# Mutations in a minibinder against ribosomal protein bS16

The target was small ribosomal subunit protein bS16 from Acidobacterium capsulatum.

Target sequence: MVMIRLARMGARKQPYYRIVVIEKRSARNGRSLEVVGTYNPRTNPASVELKRDRIDYWTGKGAQMSDRVAKLVQQNPAPAAA

Starting binder sequence: SNKRLMYLMDKIMAGQISDKEIIELMKAIISKIKKAKKTKDPNKKEYLKEDIAEQLEILIGYLEDKANQ

A model of the two together, with the target as the first chain:
């Protein structure tokens, strides 16, 4: 299973999150394949960075997004081309 | 219930969650664990388990940060 999920960065007292692609089937325990974004809820406004081409690449290969990641992507759409 | 869970997750990630809401979030995660136990499709089951793991990691991190303030 390849999944796109949040990983909490717990080294600081101000949490922020990486959006990571993991694989559970080919590794012993969920190795990180790629960082495809960041989410910092402590900034005002909250900072969301998405590598949309990489997210689209992985979802196009059948990766599933956690419910939380899917919401972040939906709430932060790419700028409209038109 | 999924809408409520996502709302509570928004609040905890922003650090703006009350103690009552933390208890509600814990109950929602327990309900999702029960759903995962009933799920027969191994792919759906693994998805639910990882989604729950994500939610628990966020909850634990929040509680650790509050204990250190």
């Amino acid at each position: 299973m390849v999944m796109i999920r949040l990983a909490r960065m717990g080294a600081r007292k101000q949490p922020y999150y990486r959006i990571v692609v993991i694989e559970k089937r080919s590794a012993r325990n969920g190795r990180s394949l790629e960082v495809v974004g960041t989410y910092n809820p402590r900034t005002n406004p909250a900072s969301v960075e998405l590598k949309r081409d990489r997210i689209d690449y992985w979802t196009g290969k059948g990766a599933q997004m956690s419910d939380r990641v899917a919401k972040l992507v939906q709430q932060n759409p790419a700028p409209a081309a038109a | 219930s999924n809408k409520r869970l996502m709302y509570l997750m928004d609040k905890i990630m922003a650090g703006q969650i009350s103690d009552k809401e933390i208890i509600e979030l814990m109950k929602a995660i327990i309900s999702k664990i029960k759903k995962a136990k009933k799920t027969k499709d191994p792919n759906k089951k693994e998805y639910l388990k990882e989604d729950i793991a994500e939610q628990l990691e966020i909850l634990i991190g929040y509680l650790e940060d509050k204990a250190n303030q």

All structures and binding effects described here were computed, and none was measured.

## Helices 1 and 3 around target D67

Trial 1 put M to R at position 6 and A to D at position 53 into the starting binder, and predicted affinity rose sharply. In helix 1, binder M6 had rested against target D67, R68 and K71, whereas R6 formed a salt bridge with D67 and a backbone hydrogen bond with R68. In helix 3, binder D53 turned a marginal contact with target R5 into a salt bridge. Either charge pair may have helped, but their effects were not separated. This variant became the reference, the design to which further mutations were applied.

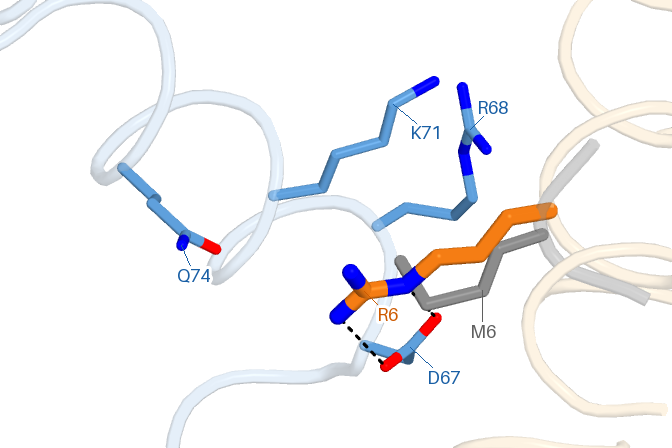
M to R at position 6, with the old side chain in gray, the new one in orange, and target D67, R68, K71 and Q74 in blue. Each close-up shows one of several predicted models, with close polar atoms joined by dashes; only those that persist from model to model count as bonds in the text.

Once trial 2 introduced E to K at position 46 and D to S at position 51, modelled binding was much looser. In helix 3, binder K46 stayed against target M1 but lost the glutamate's salt bridge to R25. Binder S51 only grazed target M3 and lacked the aspartate's hydrogen bond to the target D67 backbone. This trial alone could not apportion the loss.

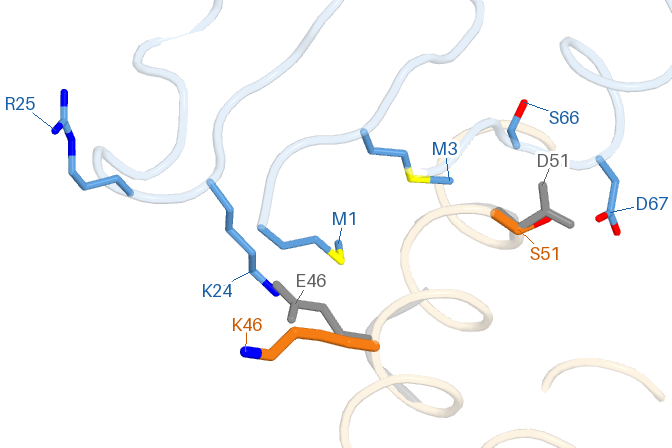
E to K at position 46 and D to S at position 51, with target M1, M3, R25 and D67.

In trial 3, D to T at position 51 gave a lower predicted affinity than the reference. Like serine, threonine lay at the edge of target M3 and lost the bond to the D67 backbone. A short hydroxyl side chain apparently could not replace the carboxylate.

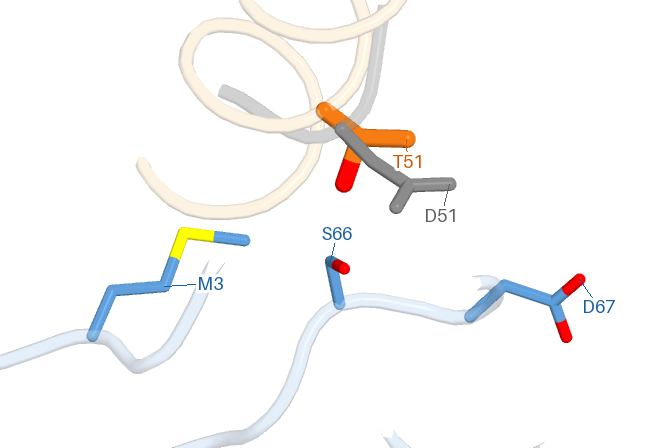
D to T at position 51, with target M3, S66 and D67.

## Helices 1 and 3 around target R68

When trial 4 placed M to E at position 13 in the binder, predicted affinity rose. The helix 1 methionine had lain against target L6, Y17, Y39 and P41. Glutamate gave up L6, kept the others, and added a hydrogen bond to Y39 and a salt bridge to R68. These polar bonds probably outweighed the losses, which included the bridge from binder D53 to target R5. This variant became the reference.

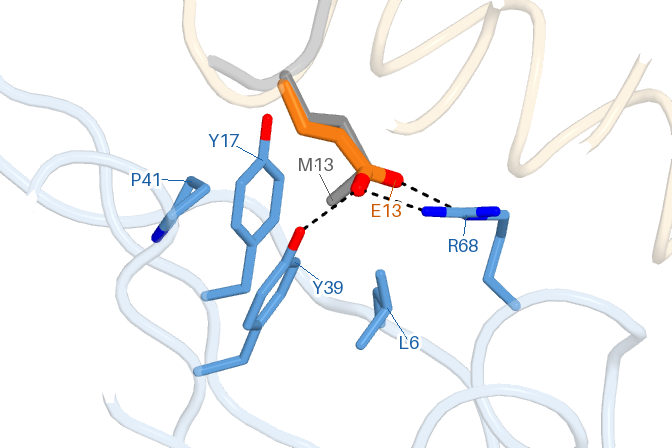
M to E at position 13, with target L6, Y17, Y39, P41 and R68.

With R to N at position 6 and E to S at position 54 in trial 5, the binder was predicted to bind far more loosely. Binder N6 held no stable contact. In helix 3, binder S54 still touched target R5 but lost the glutamate's hydrogen bonds to S66 and the L6 backbone. The binder also shifted on the target, and either shortened side chain could have been responsible.

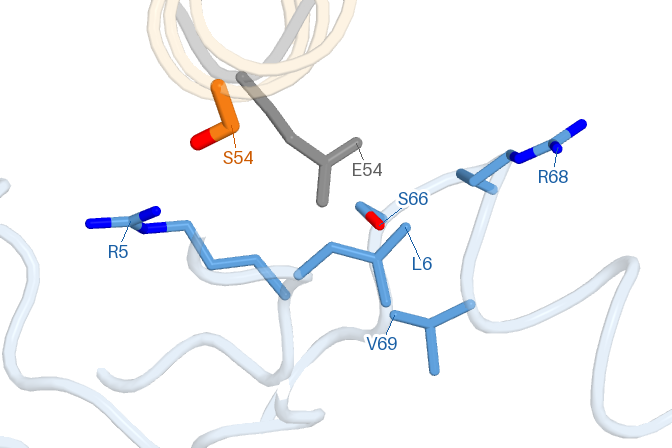
E to S at position 54, with target R5, L6, S66, R68 and V69.

Trial 6 combined T to E at position 39 with Q to E at position 55, and computed affinity was far below that of the reference. Binder position 39, in a loop, stayed clear of the target, while E55 in helix 3 gained a salt bridge to target R68. The binder moved, and its R6 lost hold of target D67, R68 and K71. The new bridge may have come at the expense of a better arrangement.

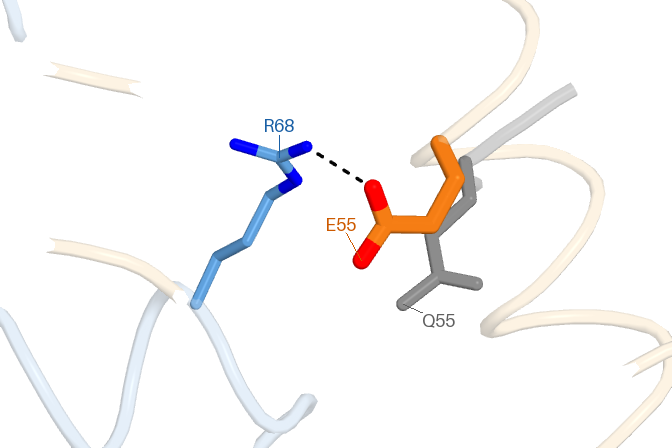
Q to E at position 55, with target R68.

When trial 7 introduced E to D at position 54, predicted affinity fell. Aspartate kept the hydrogen bond to target S66 and formed a salt bridge with R5, but no longer bonded to the L6 backbone. Binder I58 also left target Y17. Since the charge was unchanged, the glutamate's extra reach seemed to matter.

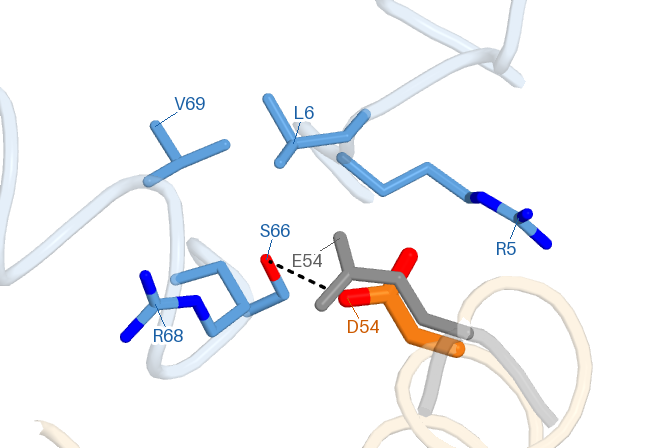
E to D at position 54, with target R5, L6, S66, R68 and V69.

## The binder loop and the length of helix 3

With T to E at position 39 alone, in trial 8, the binder was expected to bind about as before. Neither side chain engaged the target from this loop. The bridge between binder D53 and target R5 returned without evident benefit, and the mutation was not retained.

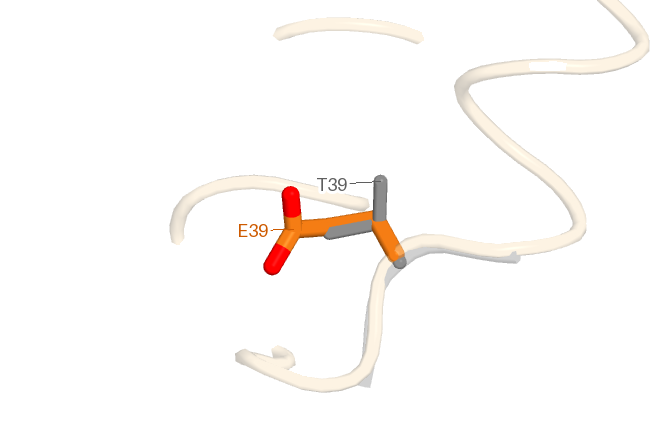
T to E at position 39, with no target residue close enough to be drawn.

In trial 9, Y to R at position 47 left predicted affinity lower than that of the reference. The tyrosine had nestled against target M3, Q64, M65 and S66. Arginine preserved the hydrogen bond to the M65 backbone but packed only against S66, suggesting that the ring's broad contact was valuable.

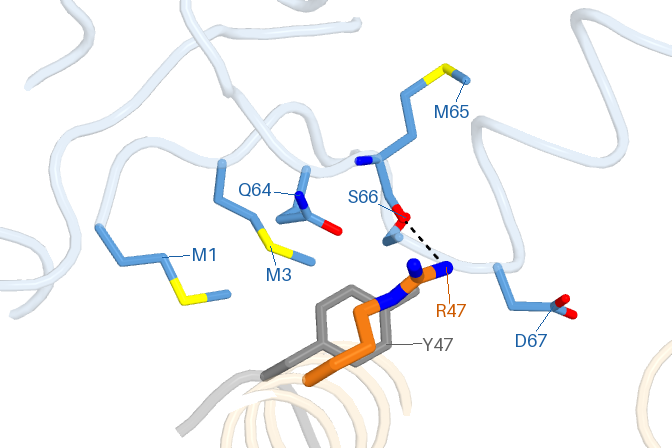
Y to R at position 47, with target M3, Q64, M65 and S66.

When trial 10 applied Q to E at position 55 alone, predicted affinity held, and the reference was kept. Neither residue made a lasting contact, and the bridge to target R68 seen in trial 6 was absent. Each mutation from that trial was thus tolerated separately, and the contacts did not explain why the pair displaced the binder.

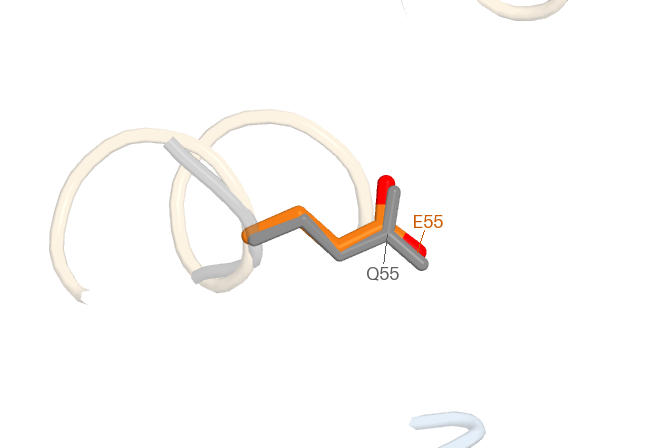
Q to E at position 55, with no target residue close enough to be drawn.

Once E to K at position 46 was made alone in trial 11, modelled binding stayed about the same, and the reference stood. Both side chains lay against target M1, apparently regardless of charge. Together with trial 3, this pointed to binder position 51 as the likelier source of the loss in trial 2.

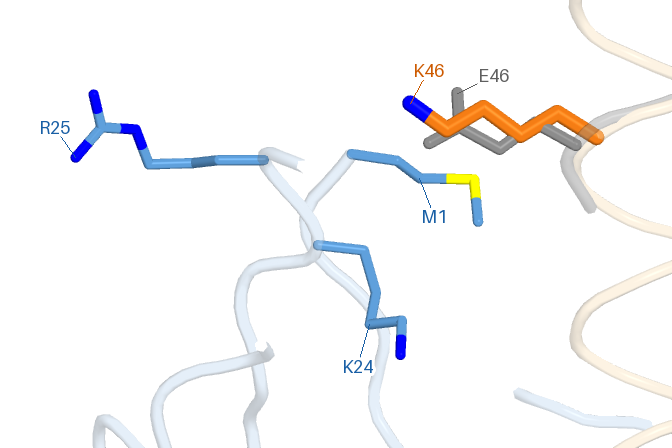
E to K at position 46, with target M1, K24 and R25.

In trial 12, N to R at position 68 gave a computed affinity similar to that of the reference. Near the end of binder helix 3, both residues only brushed target R12. A new contact between binder Q69 and target K13 brought no clear gain, and the mutation was set aside.

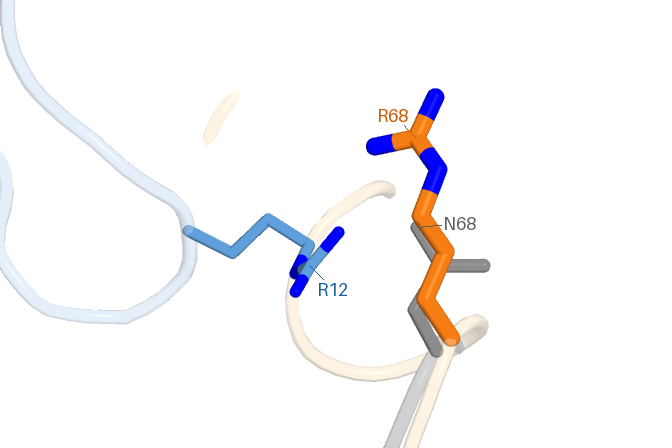
N to R at position 68, with target R12.

## The contact faces of helices 1 and 3

When trial 13 paired R to S at position 6 with T to E at position 39, predicted affinity held, leaving the reference in place. Binder S6 lost the salt bridge to target D67 but kept the backbone hydrogen bond with R68 and made further hydrogen bonds to R68 and K71. Binder K32 now paired with target D67, while binder E39 stayed out of contact. These replacement bonds may have made the arginine dispensable.

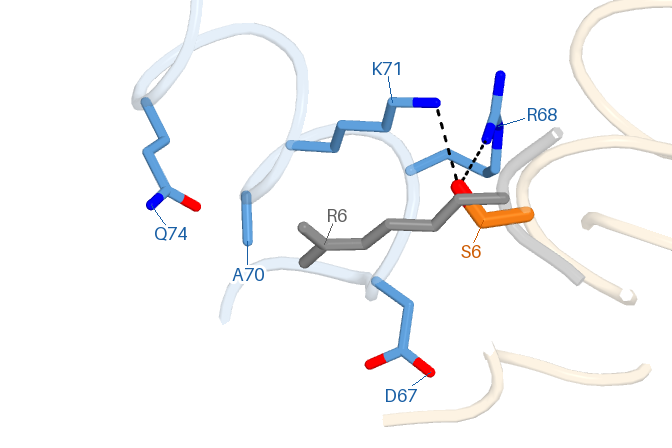
R to S at position 6, with target D67, R68, K71 and Q74.

With E to R at position 13 and I to L at position 58 in trial 14, predicted binding was far looser. In the reference, binder E13 had bonded to target Y39 and R68, and binder I58 had touched target Y17. The variant could not be placed reliably, so its contacts were unknown. Repulsion between binder R13 and target R68 was plausible, but the leucine's different shape could also have contributed.

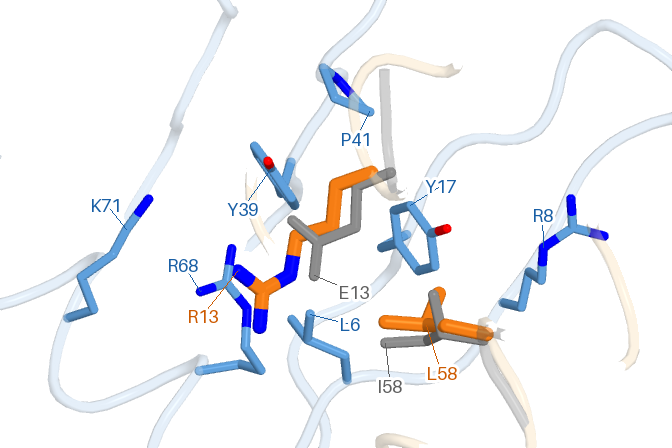
E to R at position 13 and I to L at position 58, laid onto the reference pose, with target L6, R8, Y17, Y39 and R68.

Trial 15 combined E to Q at position 13 with D to P at position 65, and predicted affinity was lower than in the reference. Binder Q13 stayed against target Y17 and Y39, but lost the hydrogen bond to Y39 and traded the R68 salt bridge for a hydrogen bond. Binder P65 lost the aspartate's bridge to target R8 and only skimmed K13. Either lost charge, or proline's tendency to disrupt helices, could have accounted for the decline.

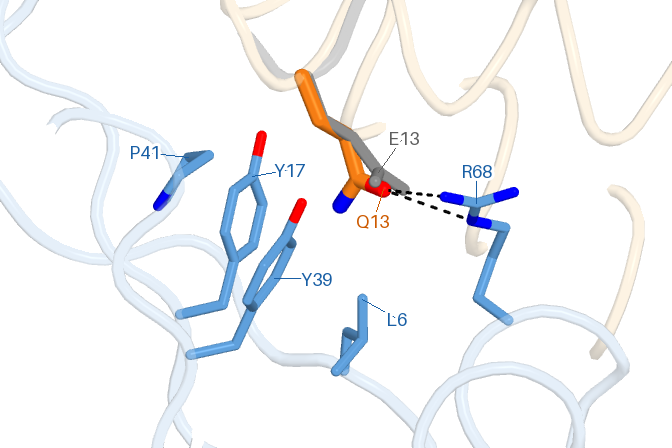
E to Q at position 13, with target Y17, Y39, P41 and R68.

When trial 16 introduced A to Y at position 14, predicted affinity was essentially unchanged. The helix 1 alanine had scarcely reached target P41 and R42, whereas tyrosine settled against P41. Extra packing on this target loop seemed to add little, and the mutation was not kept.

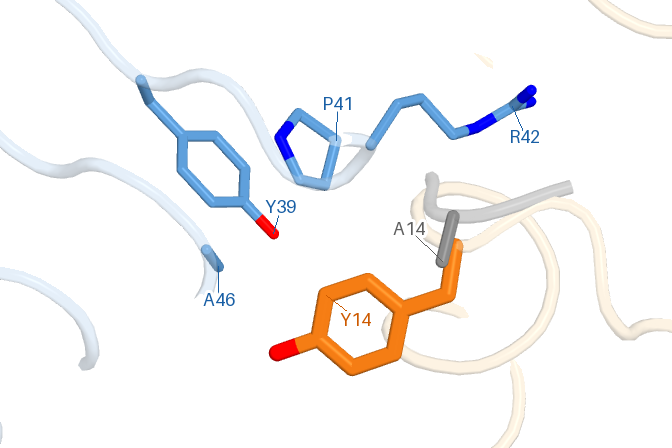
A to Y at position 14, with target Y39, P41, R42 and A46.

## The whole interface

The best design was the trial 4 variant, which carried R6, E13 and D53 and was predicted to bind far more tightly than the start.

Final binder sequence: SNKRLRYLMDKIEAGQISDKEIIELMKAIISKIKKAKKTKDPNKKEYLKEDIDEQLEILIGYLEDKANQ

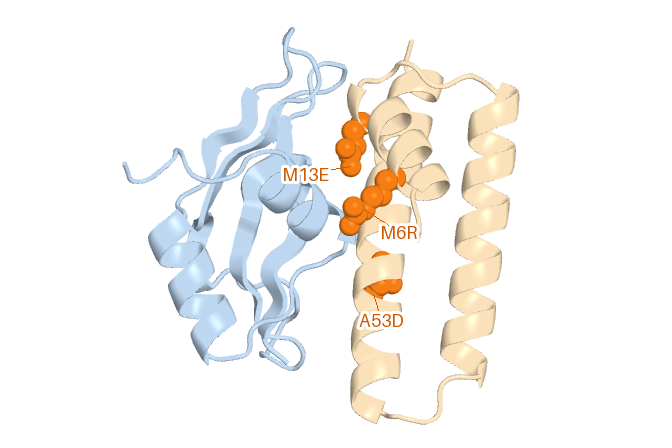
The final complex, with the target in pale blue, the binder in pale orange, and side chains that differ from the start as orange spheres.

The predictions favored a binder that met this basic target with acidic side chains. On helix 1, binder E13 joined target Y39 and R68. On helix 3, binder D51 and the longer E54 bonded to the target backbone at D67 and L6, respectively, while the aromatic binder Y47 covered target M3 and the Q64 to S66 loop. Binder position 6 accommodated arginine or serine, both bonding to the target helix around R68. Binder D10, E57 and D65 supplied further salt bridges and I58 a nonpolar contact, although none was mutated alone.

The predictions disfavored small hydroxyl residues at binder position 51, a shorter side chain at 54, arginine in place of the ring at 47, and glutamates at 39 and 55 together. Variants that gave up E13 also fared worse, though each carried another mutation. Individual mutations at binder positions 14, 39, 46, 55 and 68 offered no predicted gain.